Substitutions in a minibinder against an archaeal VapC ribonuclease

The target was the ribonuclease VapC from Archaea: MAIFIDTGLFLALYNAEDAHHQRSKELFKDALTGSLGRIYTSDYVIDEAITIIMVRTKQHNLAAELGKYLIESPRITKLTVDGDVFTEAWRIFQSLNDKFLSFTDCTSLALLEKHRLNQIMSFDHGFDGLTKRIA

The starting design was an 81-residue minibinder: QEEEIKEKIEELIEDAKEEFAVLGFEIDPFVQKVLNKAAKMNSVEEAKKFFASVVIYAFDLNSADEEEKEEIEKEFEEFLQ

This is the structural model for those sequences.
């Protein structure tokens, strides 16, 4: 049993005005108790989360604090988008012309397949029909 | 049985110390209060839920402005009671 957490979940945690803020706290708390199994994310998700917090808040300390947790927490397994995952993500992105999934989202889908993970914690409805979405 | 539960809670406590350091919490009176409360628990599931709540509290503090921090700290002190 395992759960992959996408960028939007972490962004909602870090912004009290986010419409999903309270729900993101409930979901992340459930993940932290181990009830959803091992917590995964990826280097591309971490890159995106740090970058978005930096751009939105213009506060380097906030972006650095989130990044430190995502990179260093022993609770989170960080998967790598290597060359094979990157190539598969590009194929997925090209094939999903009827979805509004980012390239990072496509790397997440490729990682889910490679590591035999079957669910993602995400507020993005674009994952519906492609993998089980916990929200 | 009781000894096995204590060993598991001690493992959770050591894991929590690592995570508190990652979150930017150092050894201080607040962290010690959290660890002391966990050490008195008799349920592994209770301890897991407790530490998950502390991590969420740390996220709230790290992302809060000064006005929000005071309210968050007050609410969490009540939770620790």
């Amino acid at each position: 049993m395992a759960i992959f957490i996408d960028t939007g979940l972490f962004l909602a945690l870090y912004n009290a005005e986010d419409a999903h803020h309270q729900r993101s706290k409930e979901l992340f708390k459930d993940a932290l108790t181990g009830s959803l199994g091992r917590i995964y994310t990826s280097d591309y998700v971490i890159d995106e989360a740090i970058t978005i917090i930096m751009v939105r808040t213009k506060q380097h300390n906030l972006a650095a604090e989130l990044g430190k947790y995502l990179i260093e927490s022993p609770r989170i397994t960080k998967l790598t988008v290597d060359g094979d995952v990157f190539t598969e993500a590009w194929r997925i992105f090209q094939s999903l012309n009827d979805k509004f999934l980012s390239f990072t989202d496509c790397t997440s889908l490729a990682l889910l397949e490679k590591h035999r993970l079957n669910q993602i914690m995400s507020f993005d409805h674009g994952f519906d029909g492609l993998t089980k979405r916990i929200a | 049985q009781e000894e096995e539960i204590k060993e598991k809670i001690e493992e959770l406590i050591e894991d929590a110390k690592e995570e508190f350091a990652v979150l930017g919490f150092e050894i201080d009176p607040f962290v010690q209060k959290v660890l002391n409360k966990a050490a008195k628990m008799n349920s592994v599931e209770e301890a897991k839920k407790f530490f998950a709540s502390v991590v969420i509290y740390a996220f709230d503090l790290n992302s809060a402005d000064e006005e929000e921090k005071e309210e968050i700290e007050k609410e969490f002190e009540e939770f620790l009671q």

All structures and binding outcomes described here were predicted by computation, and none was measured in an assay.

When E19K was applied to the starting design, contact with the target was predicted to weaken greatly. E19, in the binder's first helix, had lain against the target's Y69, hydrogen bonded to it and formed a salt bridge with the target's R75. With lysine there, the binder could not be placed reliably. Reversing the charge probably turned attraction to the arginine into repulsion, and the substitution was dropped.

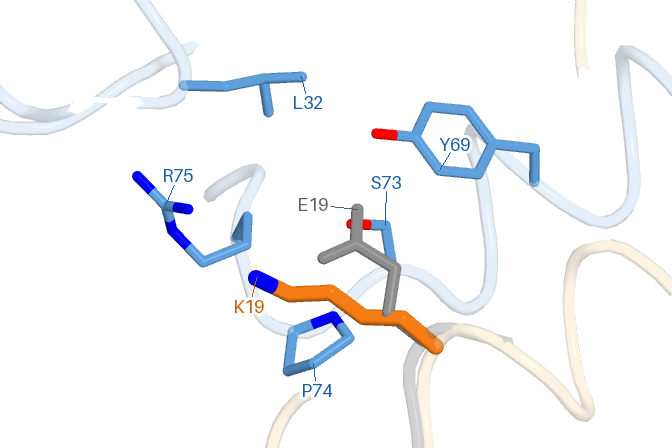
Close-up of E19K near the target's Y69 and R75, with the old side chain gray, the new one orange and target residues blue. Here and below, any dashes link polar atoms that lie close in one sampled model; the text counts only contacts that most of the models share.

Predicted binding with A52K worsened sharply. A52, in the binder's third helix, had nestled against the target's K29 and L32, whereas the lysine candidate had no dependable bound arrangement. A long, positive side chain was probably ill suited to a close fit beside another lysine. The starting design remained the current lead.

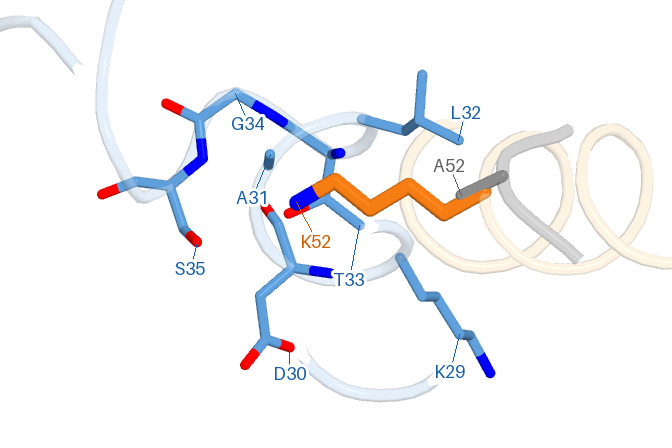
A52K laid onto the earlier design's pose, near the target's K29, L32 and T33.

When A16F was introduced, modelled binding improved. The alanine, in the binder's first helix, had made no lasting contact, but phenylalanine reached the target's R75. An aromatic ring can lie against both the aliphatic stem and the charged head of an arginine, which plausibly explained the gain. This candidate became the current lead.

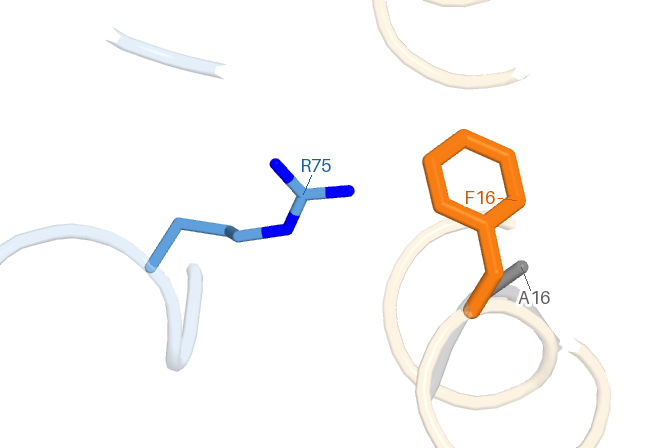
Close-up of A16F with the target's R75.

With E18D/A52R applied, the interaction was expected to be far weaker, and the pair was rejected. The binder's E18 had only grazed the target's P74, while A52 had fitted against its K29 and L32; afterwards no reliable complex emerged. The substitutions were not separated, but the resemblance to A52K suggested that a large cation at position 52 was again the difficulty.

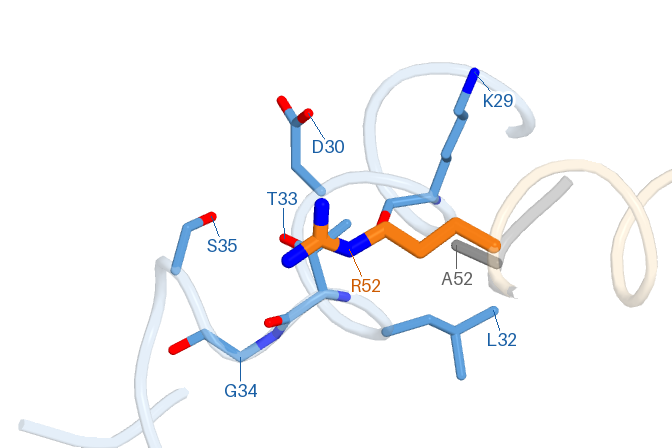
A52R laid onto the earlier design's pose, near the target's K29, L32 and T33.

Computed binding with V55I/N62I worsened, so the current lead stood. Both positions lay in the binder's third helix. V55 had touched the target's L32 and Y69, but isoleucine kept only L32, and at position 62 contact shifted from the target's E65 to its Y14. The backbone of the binder's V22 gained a hydrogen bond to the target's K68, while the binder's F16, A52 and S63 lost touch with the target's R75, K29 and Y14, respectively. The added hydrophobic bulk may have unsettled the fit, though neither substitution could be blamed individually.

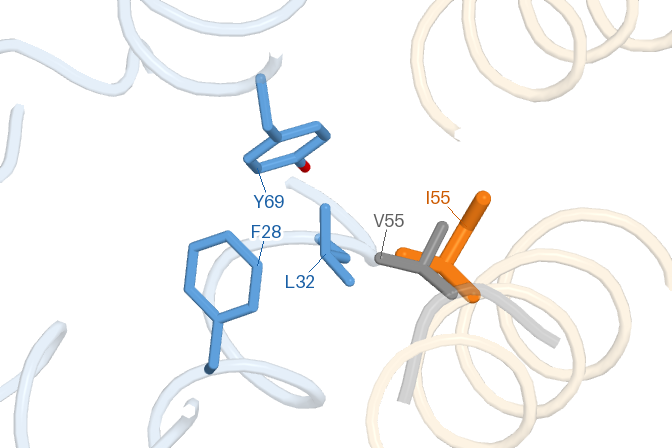
Close-up of V55I with the target's F28, L32 and Y69.

Introducing K49E/F51L into the current lead left predicted binding essentially unchanged. In the binder's third helix, K49 had only brushed the target's K29 and T33, and glutamate formed a salt bridge with K29. Leucine gave up the faint contact of F51 with the target's R75. The backbone bond from the binder's V22 to the target's K68 appeared again, but the binder's S53 lost its hydrogen bond to K29. Gains and losses seemed to cancel, and the pair was not retained.

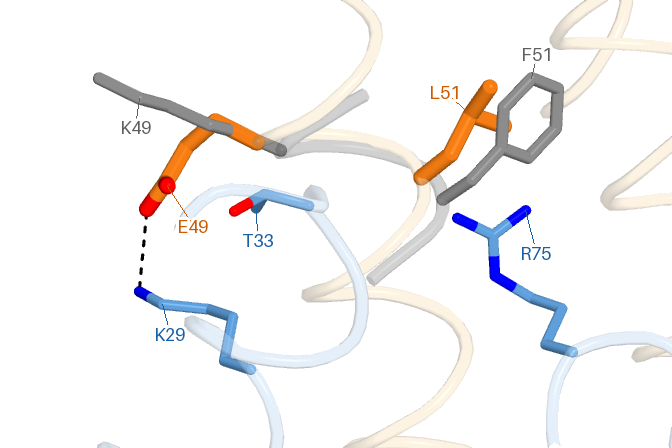
Close-up of K49E and F51L with the target's K29, T33 and R75.

When K49E was applied alone, the modelled interaction weakened greatly. The glutamate again replaced a glancing contact with a salt bridge to the target's K29, and also rested against that residue. These contacts explained neither the decline nor its absence when F51L was present. An attractive charge pair was evidently no guarantee of a better design, and the current lead was kept.

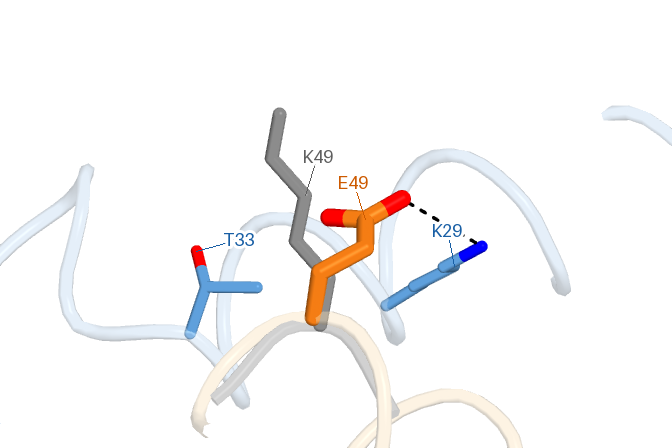
Close-up of K49E with the target's K29 and T33.

Predicted binding with K8R/F59I improved. Position 8, in the binder's first helix, made no persistent contact as either residue. At position 59, in the third helix, isoleucine met the same hydrophobic patch as phenylalanine had, formed by the target's L13, Y14, F28 and Y69. The binder's V22 also gained the backbone hydrogen bond to the target's K68. The more compact side chain may have let the helices settle better, although its contribution was not isolated. Both substitutions passed into the current lead.

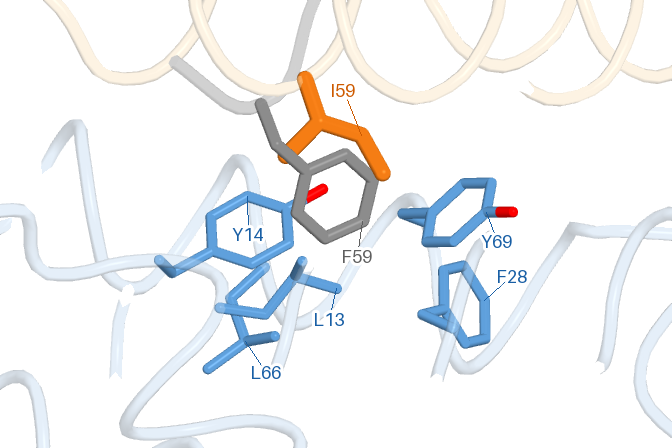
Close-up of F59I with the target's L13, Y14, F28 and Y69.

When E19S/V22S was introduced, computed binding weakened. In the current lead, E19 hydrogen bonded to the target's Y69 and S73 and lay against Y69 and R75; serine merely skimmed P74 and R75. At binder position 22, serine kept contact with the target's E72 and S73 but lost Y69 and the backbone bond to K68. The binder's F16 also parted from R75. The small polar side chains probably left the target's tyrosine poorly covered, and they were discarded.

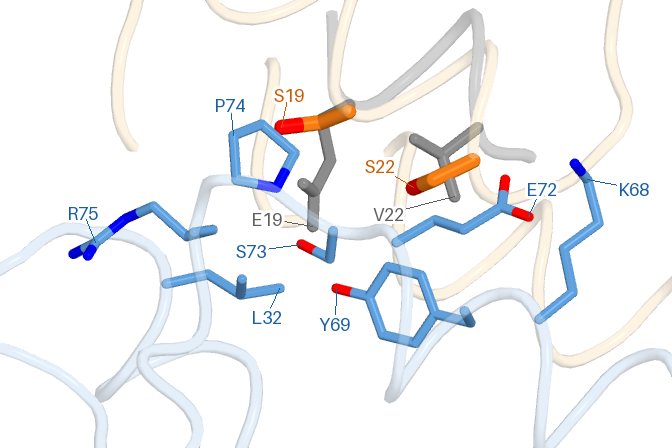
Close-up of E19S and V22S with the target's K68, Y69, E72, S73 and R75.

With I59F/S63F applied, contact with the target was predicted to weaken. The restored phenylalanine at binder position 59 kept the target's L13, Y14 and Y69 but exchanged F28 for L66. The binder's S63 had touched only Y14, whereas phenylalanine also reached the target's L62, E65 and L66. Neighboring rings about a helical turn apart may have crowded the patch, so that broader contact did not mean a better fit. The current lead was unchanged.

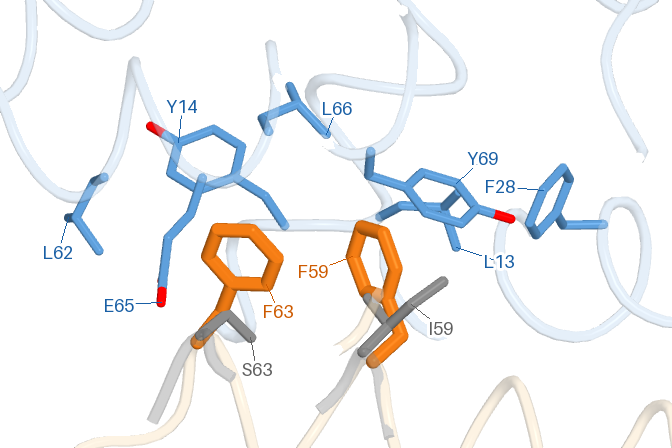
Close-up of I59F and S63F with the target's Y14, F28, L62, E65 and L66.

Modelled binding with E19Q/I59V worsened, and the candidate was set aside. Glutamine lay against the target's P74 and R75 without the glutamate's hydrogen bonds to Y69 and S73. Valine retained the target's L13 and Y14 but no longer reached F28 or Y69. Elsewhere, the backbone bond to the target's K68 moved from the binder's V22 to A21, and the binder's V55 touched Y69, while its F16 and K48 lost the target's R75 and T33. Either the missing charge or the shorter hydrophobic side chain could have been responsible.

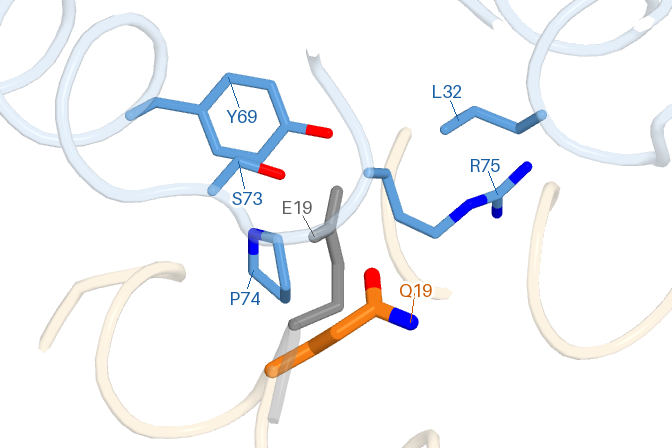
Close-up of E19Q with the target's Y69, S73, P74 and R75.

When K48L/I59A was introduced into the current lead, predicted binding was greatly weakened. Leucine at position 48, in the binder's third helix, touched the target's T33 just as lysine had. Alanine at position 59, however, kept only the target's Y14 and lost L13, F28 and Y69. An underfilled hydrophobic patch was the likelier cause, though the substitutions were tested only together. Neither was kept.

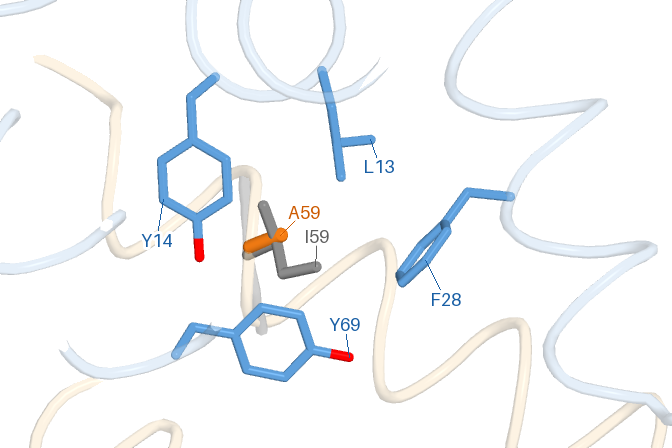
Close-up of I59A with the target's L13, Y14, F28 and Y69.

With D15N applied, the interaction was expected to persist much as before. D15, in the binder's first helix, had been at the very edge of contact with the target's R75, and asparagine made no stable contact. The binder's D60 additionally leaned against the target's K25. The peripheral charge seemed to matter little, and the current lead stayed.

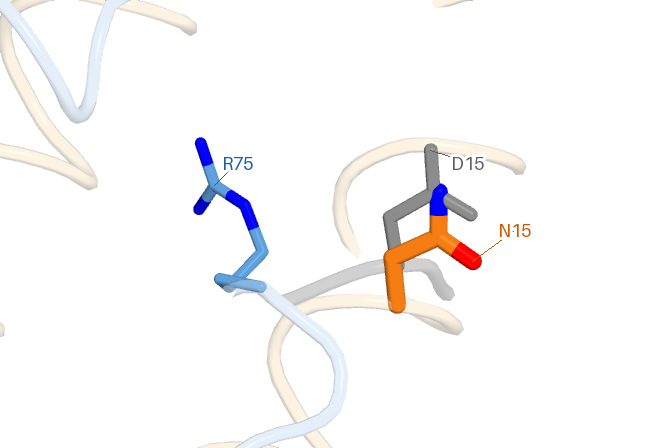
Close-up of D15N with the target's R75.

Computed binding with S53T held. The serine, in the binder's third helix, had hydrogen bonded to the target's K29, while threonine kept the hydroxyl group but made only marginal contact. That bond appeared dispensable, and the candidate did not replace the current lead.

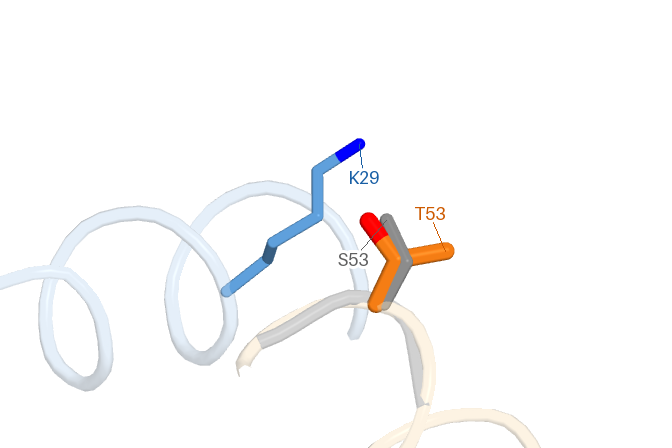
Close-up of S53T with the target's K29.

When E10K/S53T was introduced, predicted binding improved. This time threonine preserved the hydrogen bond to the target's K29. Position 10, in the binder's first helix, had no sustained contact before or after. Since S53T alone had been neutral, the gain seemed to require E10K, perhaps through overall charge or helix stability, but the contacts did not reveal how. The pair was carried forward in the current lead.

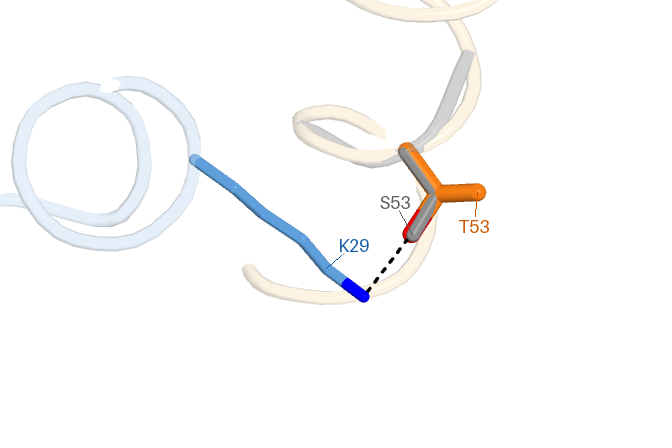
Close-up of S53T, from the E10K/S53T candidate, with the target's K29.

With F16D/D60Q applied, the modelled interaction weakened. Aspartate at binder position 16 replaced the ring's contact with the target's R75 by a salt bridge. In the third helix, glutamine still touched the target's K25 but lost the salt bridge that D60 had made. The new ion pair apparently did not repay the loss of the ring and the old ion pair, whose separate costs were unknown. The candidate was rejected.

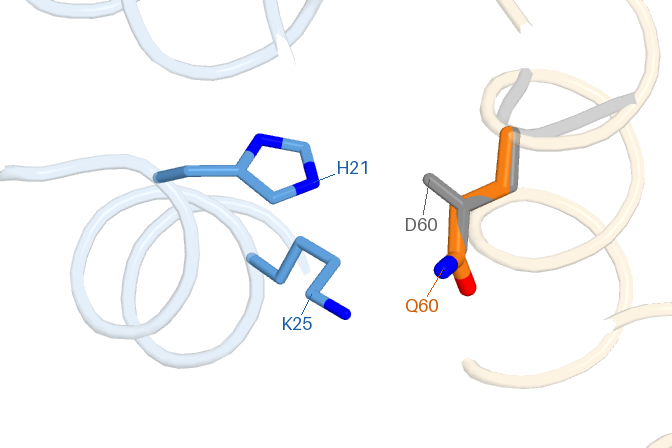
Close-up of D60Q with the target's H21 and K25.

Predicted binding with E19V/E68A worsened sharply, and the pair was not adopted. Valine touched the target's P74 and R75 but could not supply the glutamate's hydrogen bonds to Y69 and S73. E68, in the binder's fourth helix, had only brushed the target's A16, and alanine lost even that. The binder's F16 came away from R75, and its T53 lost the bond to the target's K29. Given the earlier candidates, position 19 was the more probable source of the decline.

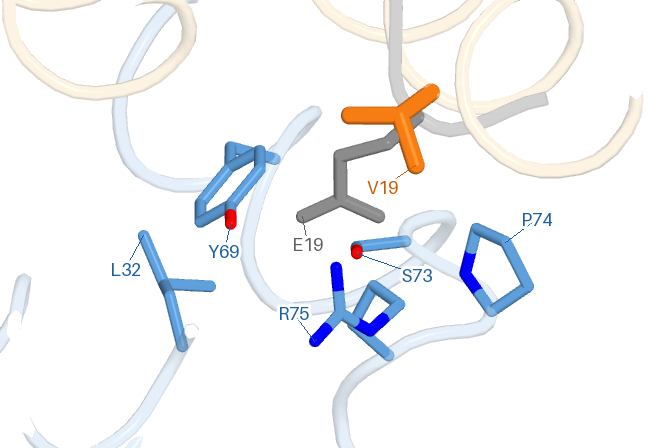
Close-up of E19V with the target's Y69, S73, P74 and R75.

The best design overall combined K8R/E10K/A16F/S53T/F59I. It was predicted to bind far better than the starting design, with a confidently modelled interface, and its sequence was: QEEEIKERIKELIEDFKEEFAVLGFEIDPFVQKVLNKAAKMNSVEEAKKFFATVVIYAIDLNSADEEEKEEIEKEFEEFLQ

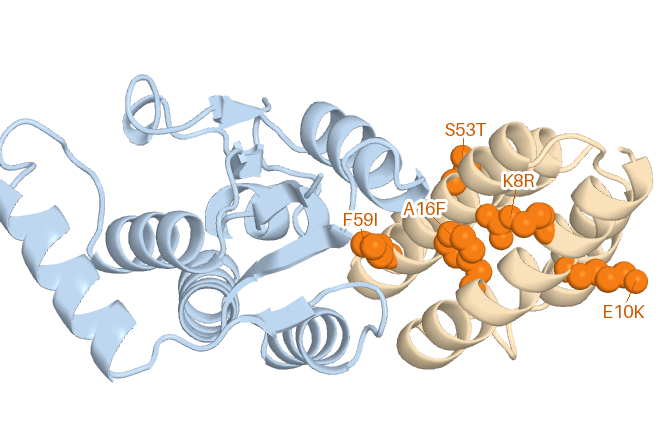
The whole final complex, with the target pale blue, the binder pale orange and side chains that differ from the start shown as orange spheres.

The predictions favored an interface carried by the binder's first and third helices. In the first, they favored glutamate at position 19, hydrogen bonded to the target's Y69 and S73 beside R75; every candidate that replaced it fared worse. Phenylalanine at 16 covered the target's R75, and the binder's V22 and L23 lay against Y69, with the V22 backbone bonded to the target's K68.

In the third helix, they favored a hydrophobic side chain at 59 large enough to span the target's L13, Y14, F28 and Y69, as isoleucine did. The binder's A52, V55 and I56 continued this nonpolar face across the target's F28, K29 and L32. Around it, serine or threonine at 53 suited the target's K29, and aspartate at 60 paired with its K25. The predictions argued against positive charge at binder position 19, long cations at 52 and glutamate alone at 49. With less certainty, because these came in pairs, they also disfavored shrinking position 59 or adding hydrophobic bulk at 55, 62 and 63.